The target was a glutaredoxin domain-containing protein from Pentapetalae.

Target sequence: MDRVRELASKKAAVIFTKSSCYMCHSITQLFYELGASPAVHELDKDAYGREMEWALRSMGCNPSVPAVFIGGKFVGSSKDVISLHVDGSLKQMLMAAKAIWF

Starting nanobody sequence: QVQLVESGGGLVQPGGSLRLSCVASGFTSSSDGYYYMGWFRQAPGKEREGLSRIGNRASGTTSYSDSVKGRFTISRDNAKNTVYLQMNSLKPEDTAVYYCARRVLMSGDHKDSYYWGQGTQVTVSS

The predicted pose of the binder on its target:
Amino acid sequence: MDRVRELASKKAAVIFTKSSCYMCHSITQLFYELGASPAVHELDKDAYGREMEWALRSMGCNPSVPAVFIGGKFVGSSKDVISLHVDGSLKQMLMAAKAIWF
Amino acid sequence: QVQLVESGGGLVQPGGSLRLSCVASGFTSSSDGYYYMGWFRQAPGKEREGLSRIGNRASGTTSYSDSVKGRFTISRDNAKNTVYLQMNSLKPEDTAVYYCARRVLMSGDHKDSYYWGQGTQVTVSS
């Protein structure tokens, strides 16, 4: 069972984090400012957190957190999300997944 | 009991202006949560169209649809629990029922809450 993909499919925006991660907080706040309600999963508070971190790394998430999914599709970590935000693609992805009104 | 009440609709000539108001009541603990207010409209036989939204936090982030950008302005008065839509340069195609809406953003596994007003009619006609 791929727990990462299971959790990532439950909401239109999903972010995997760790409690000590400053960039995770910044990315989460960006989603709220864009009008999205991401589901946030803290790896350090999940019994399967180590397995989930390895799964995220093998999907190409570097660093392993924050790991962002939109519409059940892996988007990337903080650098990828910021790049998408700057060129306007992030908002379009959130709209397409119905994570935000407009 | 939560409620959103629109006002300020009416009949106006093309090129005219109207200011819509939306008063929110019955909501609790809104100062600590994330939500945004929005304006939507629906003309007969058409789908409901999102026009503008404004967040409740200090950033006050606003967004506008392309159909109204530059003509409509959303603003808020937190002391009065009121959100406004200033509508300028009105056109006959702006004729619709205008709805105020509130989306409360929920963290974790909880689903967001959505609230709608009853609407106010805006008619732009010669």
């Amino acid at each position: 069972m791929d727990r990462v993909r299971e959790l990532a499919s439950k909401k239109a925006a999903v972010i995997f984090t760790k409690s000590s991660c400053y960039m995770c907080h910044s990315i989460t706040q960006l989603f709220y400012e864009l009008g999205a309600s991401p589901a946030v999963h803290e790896l350090d508070k999940d019994a399967y957190g180590r397995e989930m971190e390895w799964a995220l790394r093998s999907m190409g998430c570097n660093p392993s957190v924050p790991a962002v999914f939109i519409g059940g599709k892996f988007v990337g970590s903080s650098k990828d999300v910021i790049s998408l935000h700057v060129d306007g693609s992030l908002k379009q992805m959130l709209m397409a997944a119905k994570a935000i009104w407009f | 009991q939560v409620q959103l009440v629109e006002s300020g609709g009416g009949l106006v000539q093309p090129g005219g202006s109207l200011r819509l108001s939306c008063v929110a009541s019955g909501f609790t603990s809104s100062s600590d949560g994330y939500y945004y207010m929005g304006w939507f409209r629906q003309a007969p036989g058409k789908e409901r169209e999102g026009l503008s939204r404004i967040g409740n936090r200090a950033s006050g982030t606003t967004s506008y649809s392309d159909s109204v950008k530059g003509r409509f302005t959303i603003s808020r008065d937190n002391a009065k629990n009121t959100v406004y839509l200033q509508m300028n340069s009105l056109k006959p195609e702006d004729t619709a029922v205008y709805y105020c809406a509130r989306r409360v953003l929920m963290s974790g596994d909880h689903k967001d809450s959505y609230y709608w007003g009853q609407g106010t009619q805006v008619t732009v006609s010669s």

All structures and binding effects described here were predicted, not measured.

Introduced into the starting binder, Y36N and G55R were a predicted setback for binding. In CDR1, binder Tyr36 had rested against target Gly35 and Trp101, while Gly55 in CDR2 had no regular partner. The mutant could not be placed reliably on the target. Losing the aromatic ring may have mattered, but so may the added arginine.

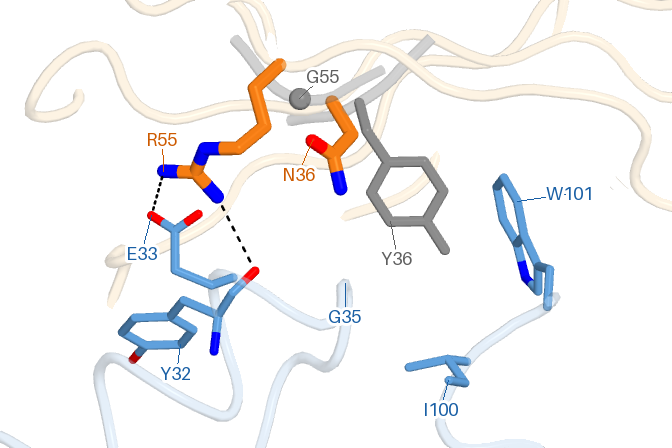
Y36N and G55R near target Tyr32, Glu33, Gly35 and Trp101, with old side chains gray, new ones orange and target residues blue. Throughout, dashed lines are the polar contacts of just the one model drawn; some don't hold up in repeat predictions, and the text doesn't count them.

Applied to the same baseline, L105G, G108S and H110T were predicted to be detrimental to binding. In CDR3, binder Leu105 had covered target Tyr32, Gly35 and Ser37, whereas Gly108 and His110 only grazed the target. No dependable complex emerged, plausibly because glycine left the leucine's patch bare.

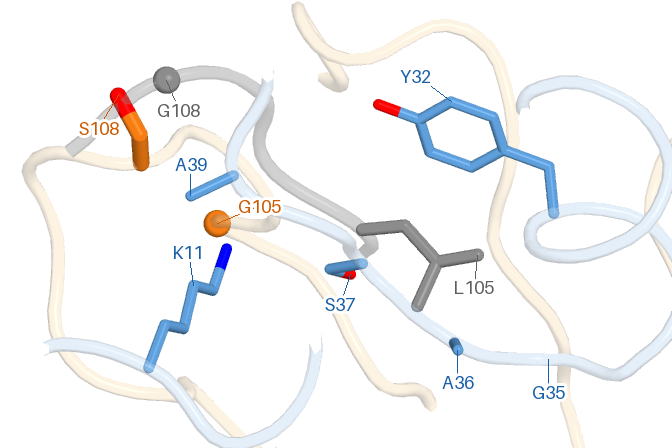
L105G and G108S overlaid on the earlier pose, near target Lys11, Tyr32, Gly35 and Ser37.

Y34I with T61S seemed to enhance predicted affinity, and this mutant became the baseline. Binder Ile34 lay against target Tyr32 as the tyrosine had, and binder position 61 still only brushed target Glu33. Elsewhere, binder Arg103 and Leu105 gained hydrogen bonds to target Gly35 and Ser37 respectively, while binder Ser63 and Met106 lost theirs. The benefit may therefore have come from a resettling of the interface.

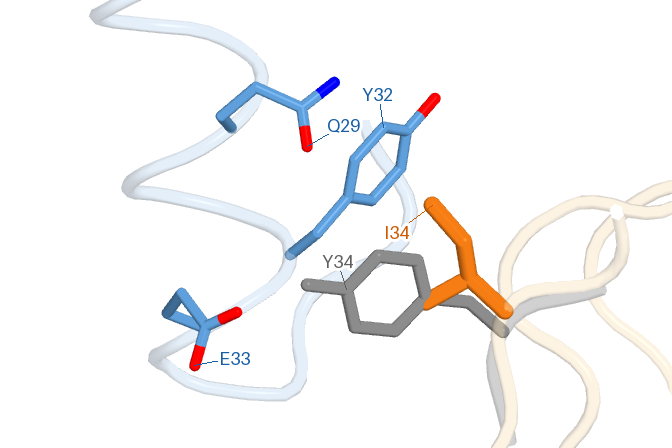
Y34I beside target Gln29, Tyr32 and Glu33.

When it came to R53I, L105N and Y114F, modelled binding got much worse. Binder Arg53 had donated hydrogen bonds to the backbone of target Leu34 and Phe102, which an isoleucine side chain cannot do. The binder also lost the nonpolar Leu105 and the hydroxyl of Tyr114, which had leaned on target Trp101. The mutant had no trustworthy placement, and the blame could not be apportioned.

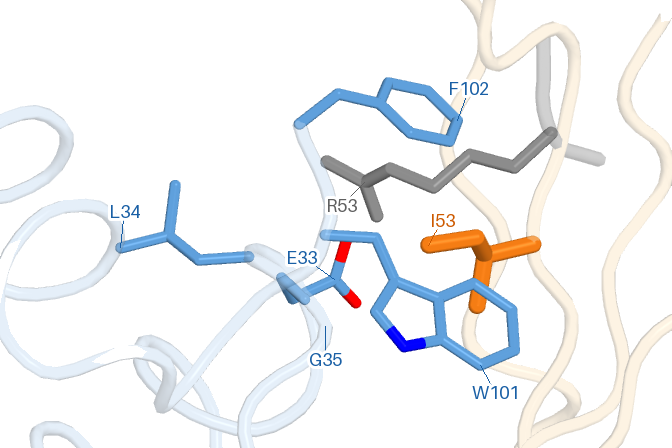
R53I near target Leu34, Gly35, Trp101 and Phe102.

Introduced together, I34L, R57H and R103L were a large setback for predicted binding. Binder Arg103 had lain on target Trp101 and hydrogen-bonded to the target backbone at Gly35 and Ala99. Its removal was the likeliest reason that no convincing complex formed, since I34L was conservative and binder Arg57 had no lasting contact.

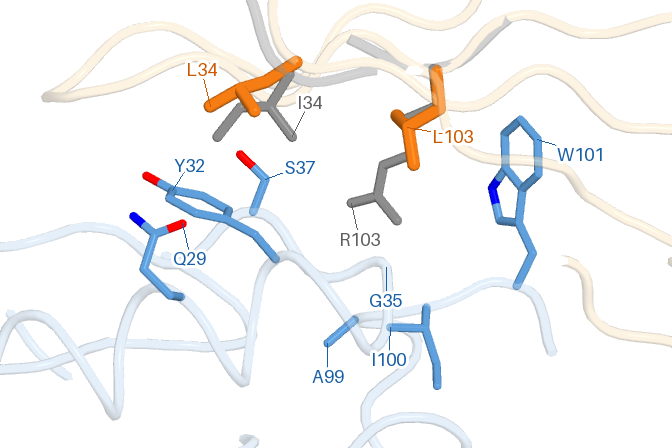
R103L and I34L overlaid on the earlier pose, near target Tyr32, Gly35, Ala99 and Trp101.

Applied to the baseline, L105F and Y114V were predicted to be highly detrimental to binding. Phenylalanine may have been too bulky for the leucine's seat by target Tyr32, Gly35 and Ser37, and valine too short to reach target Trp101. Without a reliable model of the complex, neither idea could be checked.

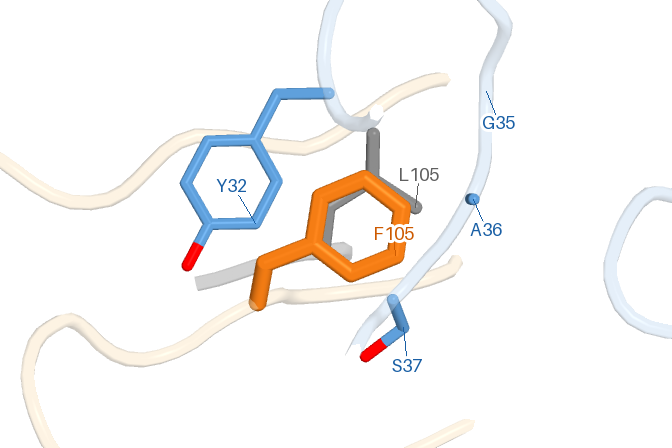
L105F beside target Tyr32, Gly35, Ala36 and Ser37.

I34W, V104N and K111E seemed to enhance computed affinity greatly, and all were carried forward. Binder Trp34 spread across Gln29, Tyr32 and Glu33 of a target helix, where isoleucine had met only Tyr32. The binder backbone at Asn104, Gly108 and Asp109 gained hydrogen bonds to target Ser37. Binder Glu111 found no steady partner, and Asp112 lost its salt bridge to target Lys11. Both broader packing and a better anchored CDR3 could have contributed.

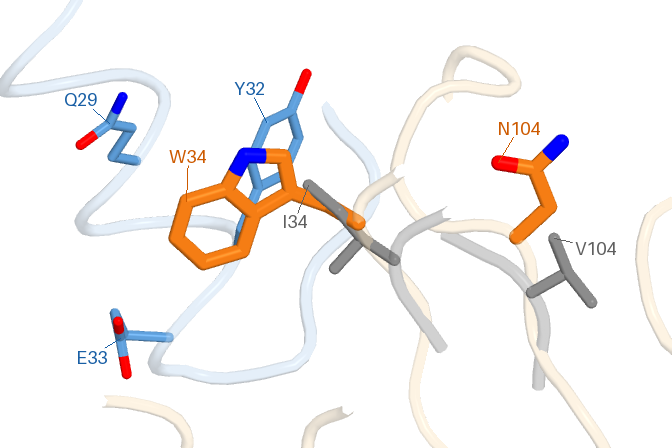
I34W and V104N, with target Gln29, Tyr32 and Glu33.

With G108I alone, predicted binding got worse than in the new baseline. The backbone of binder Gly108 had bonded to target Ser37, but isoleucine made no consistent contact, and neighbouring Asp109 also let go of that serine. Binder His110 and Asp112 picked up contacts, yet the branched, nonpolar side chain apparently suited this polar stretch poorly.

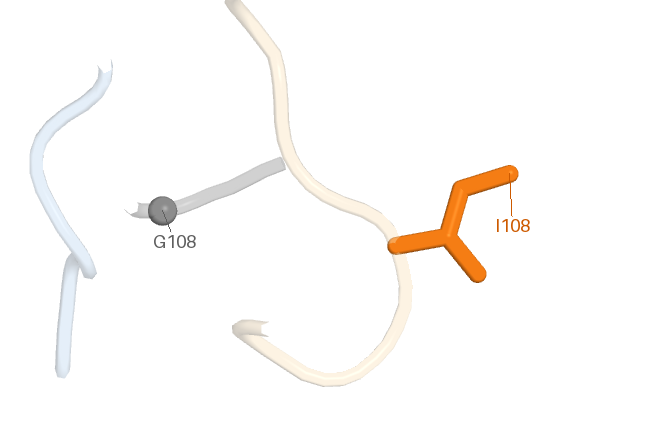
G108I with the old binder overlaid on the new pose and no target residue close enough to draw.

Introduced into the baseline, W34Y and N104D were a major setback for modelled binding. Binder Tyr34 kept the packing against target Gln29 and Tyr32 and hydrogen-bonded to the former, but no longer covered target Glu33. Binder positions 104 and 109 lost their backbone bonds to target Ser37. The new negative charge may have unsettled CDR3, although the smaller ring could have shared responsibility.

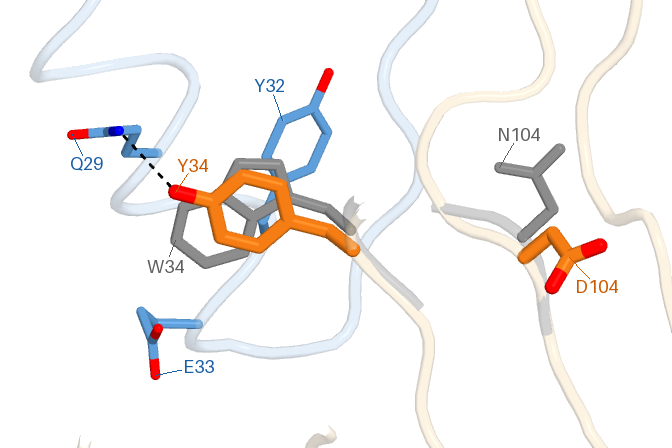
W34Y and N104D, with target Gln29, Tyr32 and Glu33.

Applied together, W34Y, M106Y and H110D were predicted to be strongly detrimental to binding. Binder Trp34 and Met106 had both pressed on target Tyr32, and binder His110 had skimmed target Lys11. Reshaping both partners of that tyrosine may have spoiled the fit, but the mutant's position was too uncertain to tell.

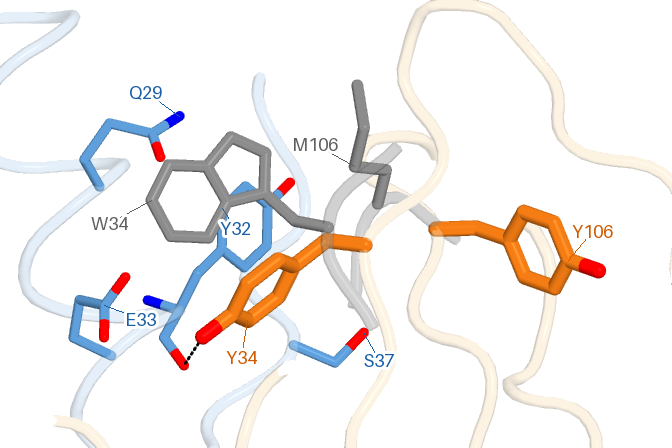
W34Y and M106Y near target Gln29, Tyr32, Glu33 and Ser37.

H110W seemed to diminish predicted affinity. Where histidine had hardly reached target Lys11, tryptophan settled against target Lys11, Ala39 and His41. However, the backbone hydrogen bond between binder Asp109 and target Ser37 disappeared, suggesting that the extra packing came at the expense of the loop's alignment.

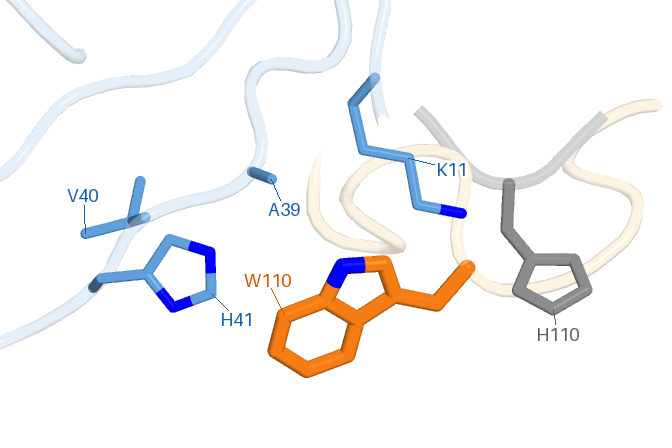
H110W beside target Lys11, Ala39, Val40 and His41.

As for R53H, computed binding got worse. Arginine had bonded to the backbone of target Leu34 and Phe102; histidine kept the bond to Phe102 and lay against target Trp101 and Phe102. New contacts from binder Ser59 and Ser61 to target Glu33 did not compensate. Arginine's reach and charge probably served these backbone carbonyls better.

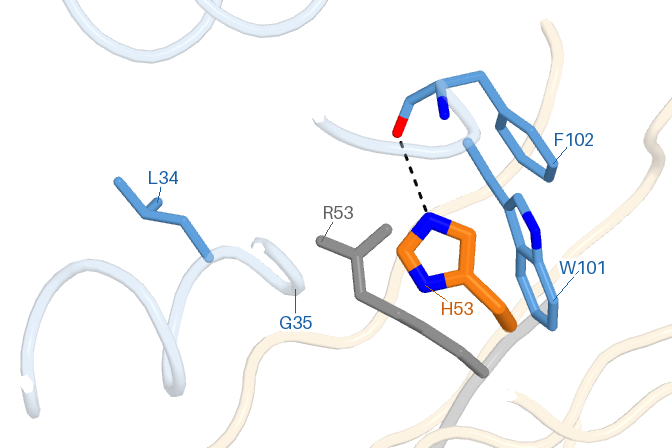
R53H beside target Leu34, Gly35, Trp101 and Phe102.

Introduced alone, G55N was an improvement for predicted binding and joined the baseline. Glycine had made no stable contact, whereas binder Asn55 hydrogen-bonded to target Glu33. An amide is a natural donor for a glutamate, and with no other contact changing, this bond was the probable source of the gain.

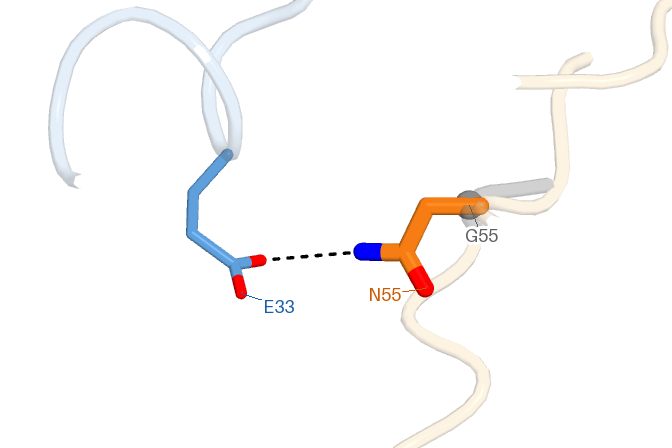
G55N beside target Glu33.

Applied to that baseline, R103S was predicted to be severely detrimental to binding. Binder Arg103 had bridged the backbone of target Gly35 and Ala99, a span beyond serine, and the mutant yielded no credible complex. This single substitution isolated the arginine's importance, though its bulk or its support of CDR3 may have mattered as much as its bonds.

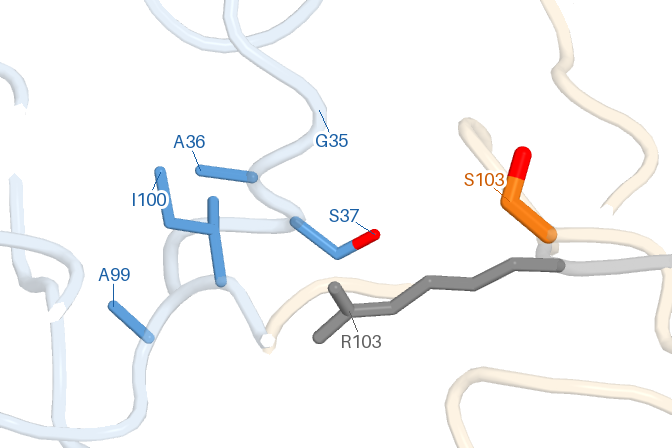
R103S near target Gly35, Ser37 and Ala99.

L105V, S107T and G108K seemed to diminish modelled affinity sharply. Binder Val105 touched target Ala36 and Ser37 but lacked leucine's hold on target Tyr32 and Gly35. Binder Thr107 and Lys108 had no steady partners, and the backbone bonds from binder positions 104, 105 and 108 to target Ser37 vanished. The loop had apparently loosened, despite added packing on target Trp101.

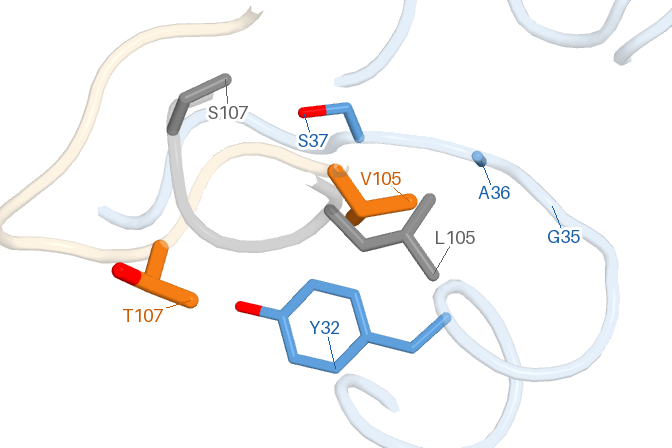
L105V and S107T near target Tyr32, Gly35, Ala36 and Ser37.

When it came to W34Y, H110Y and S113E, predicted binding stayed about where it was, and the baseline was kept. Binder Tyr110 nestled among target Leu7, Lys10, Val14 and Ala39 and hydrogen-bonded to target His41. Binder Tyr34 covered less of the helix and bonded to target Glu33, which binder Asn55 released. Binder Glu113 made no regular contact. Gains and losses may simply have cancelled.

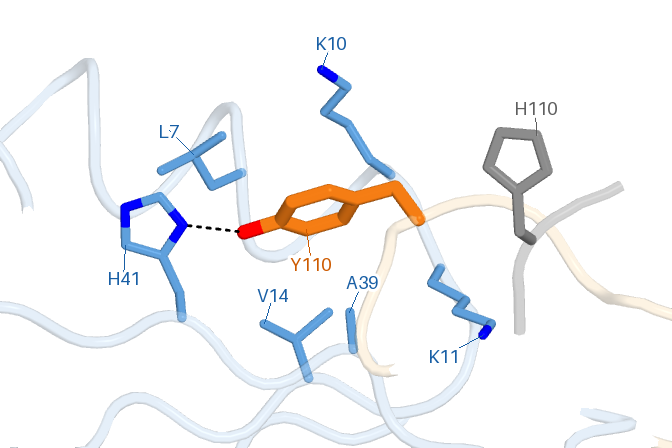
H110Y near target Leu7, Lys10, Val14, Ala39 and His41, with the old binder overlaid on the new pose.

Introduced into the baseline, S29F, W34Y and G108Q were an improvement for predicted binding and were retained. Binder Gln108 exchanged glycine's bond to target Ser37 for hydrogen bonds to the backbone of target Pro38 and Val40. Binder Phe29 had no steady contact, Tyr34 lay on target Gln29 and Tyr32, and binder Arg103 lost its bonds to the target backbone. Glutamine's long, polar side chain was the most plausible contributor, but it was never tested alone.

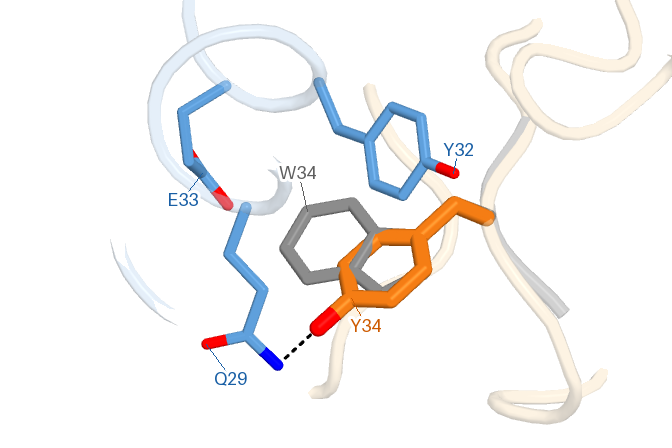
W34Y beside target Gln29, Tyr32 and Glu33.

This mutant was the best overall, with predicted binding far better than at the start. It carried S29F, G55N, T61S, V104N, G108Q and K111E, while binder position 34 had returned to tyrosine.

Final sequence: QVQLVESGGGLVQPGGSLRLSCVASGFTFSSDGYYYMGWFRQAPGKEREGLSRINNRASGSTSYSDSVKGRFTISRDNAKNTVYLQMNSLKPEDTAVYYCARRNLMSQDHEDSYYWGQGTQVTVSS

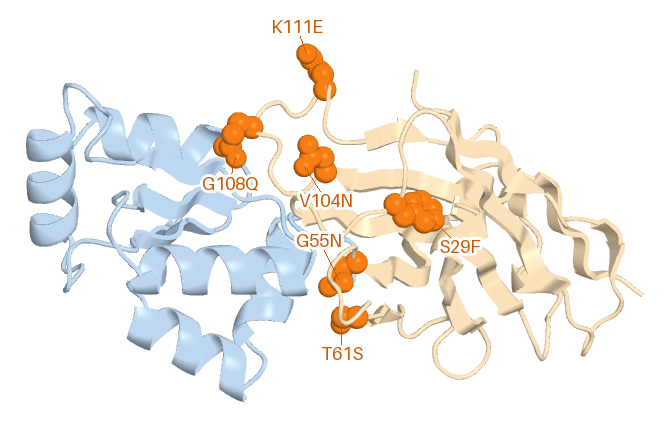
The final complex, with the target pale blue, the binder pale orange and side chains that differ from the start as orange spheres.

Taken together, the predictions favored a binder that packed around target Tyr32 and offered hydrogen bonds to the nearby backbone. On the helix, that meant an aromatic residue at binder position 34, tryptophan or tyrosine depending on its companions, with nonpolar Leu105 and Met106 alongside and the amide of Asn55 facing target Glu33. Along target Ser37 to Val40, they favored backbone bonding from CDR3 and a neutral, polar glutamine at binder position 108. Target Trp101 and Phe102 were met by binder Phe40, Tyr114, Arg53, Ser63 and Ser65, and arginine was preferred at both 53 and 103.

The predictions argued against shortening either arginine, and against isoleucine at binder position 108 or tryptophan at 110. Every mutant that replaced binder Tyr36, Leu105, Met106 or Tyr114 also fared worse, though always with other substitutions present. Extra contact was not favored in itself, particularly when it cost CDR3 its hydrogen bonds without supplying new ones.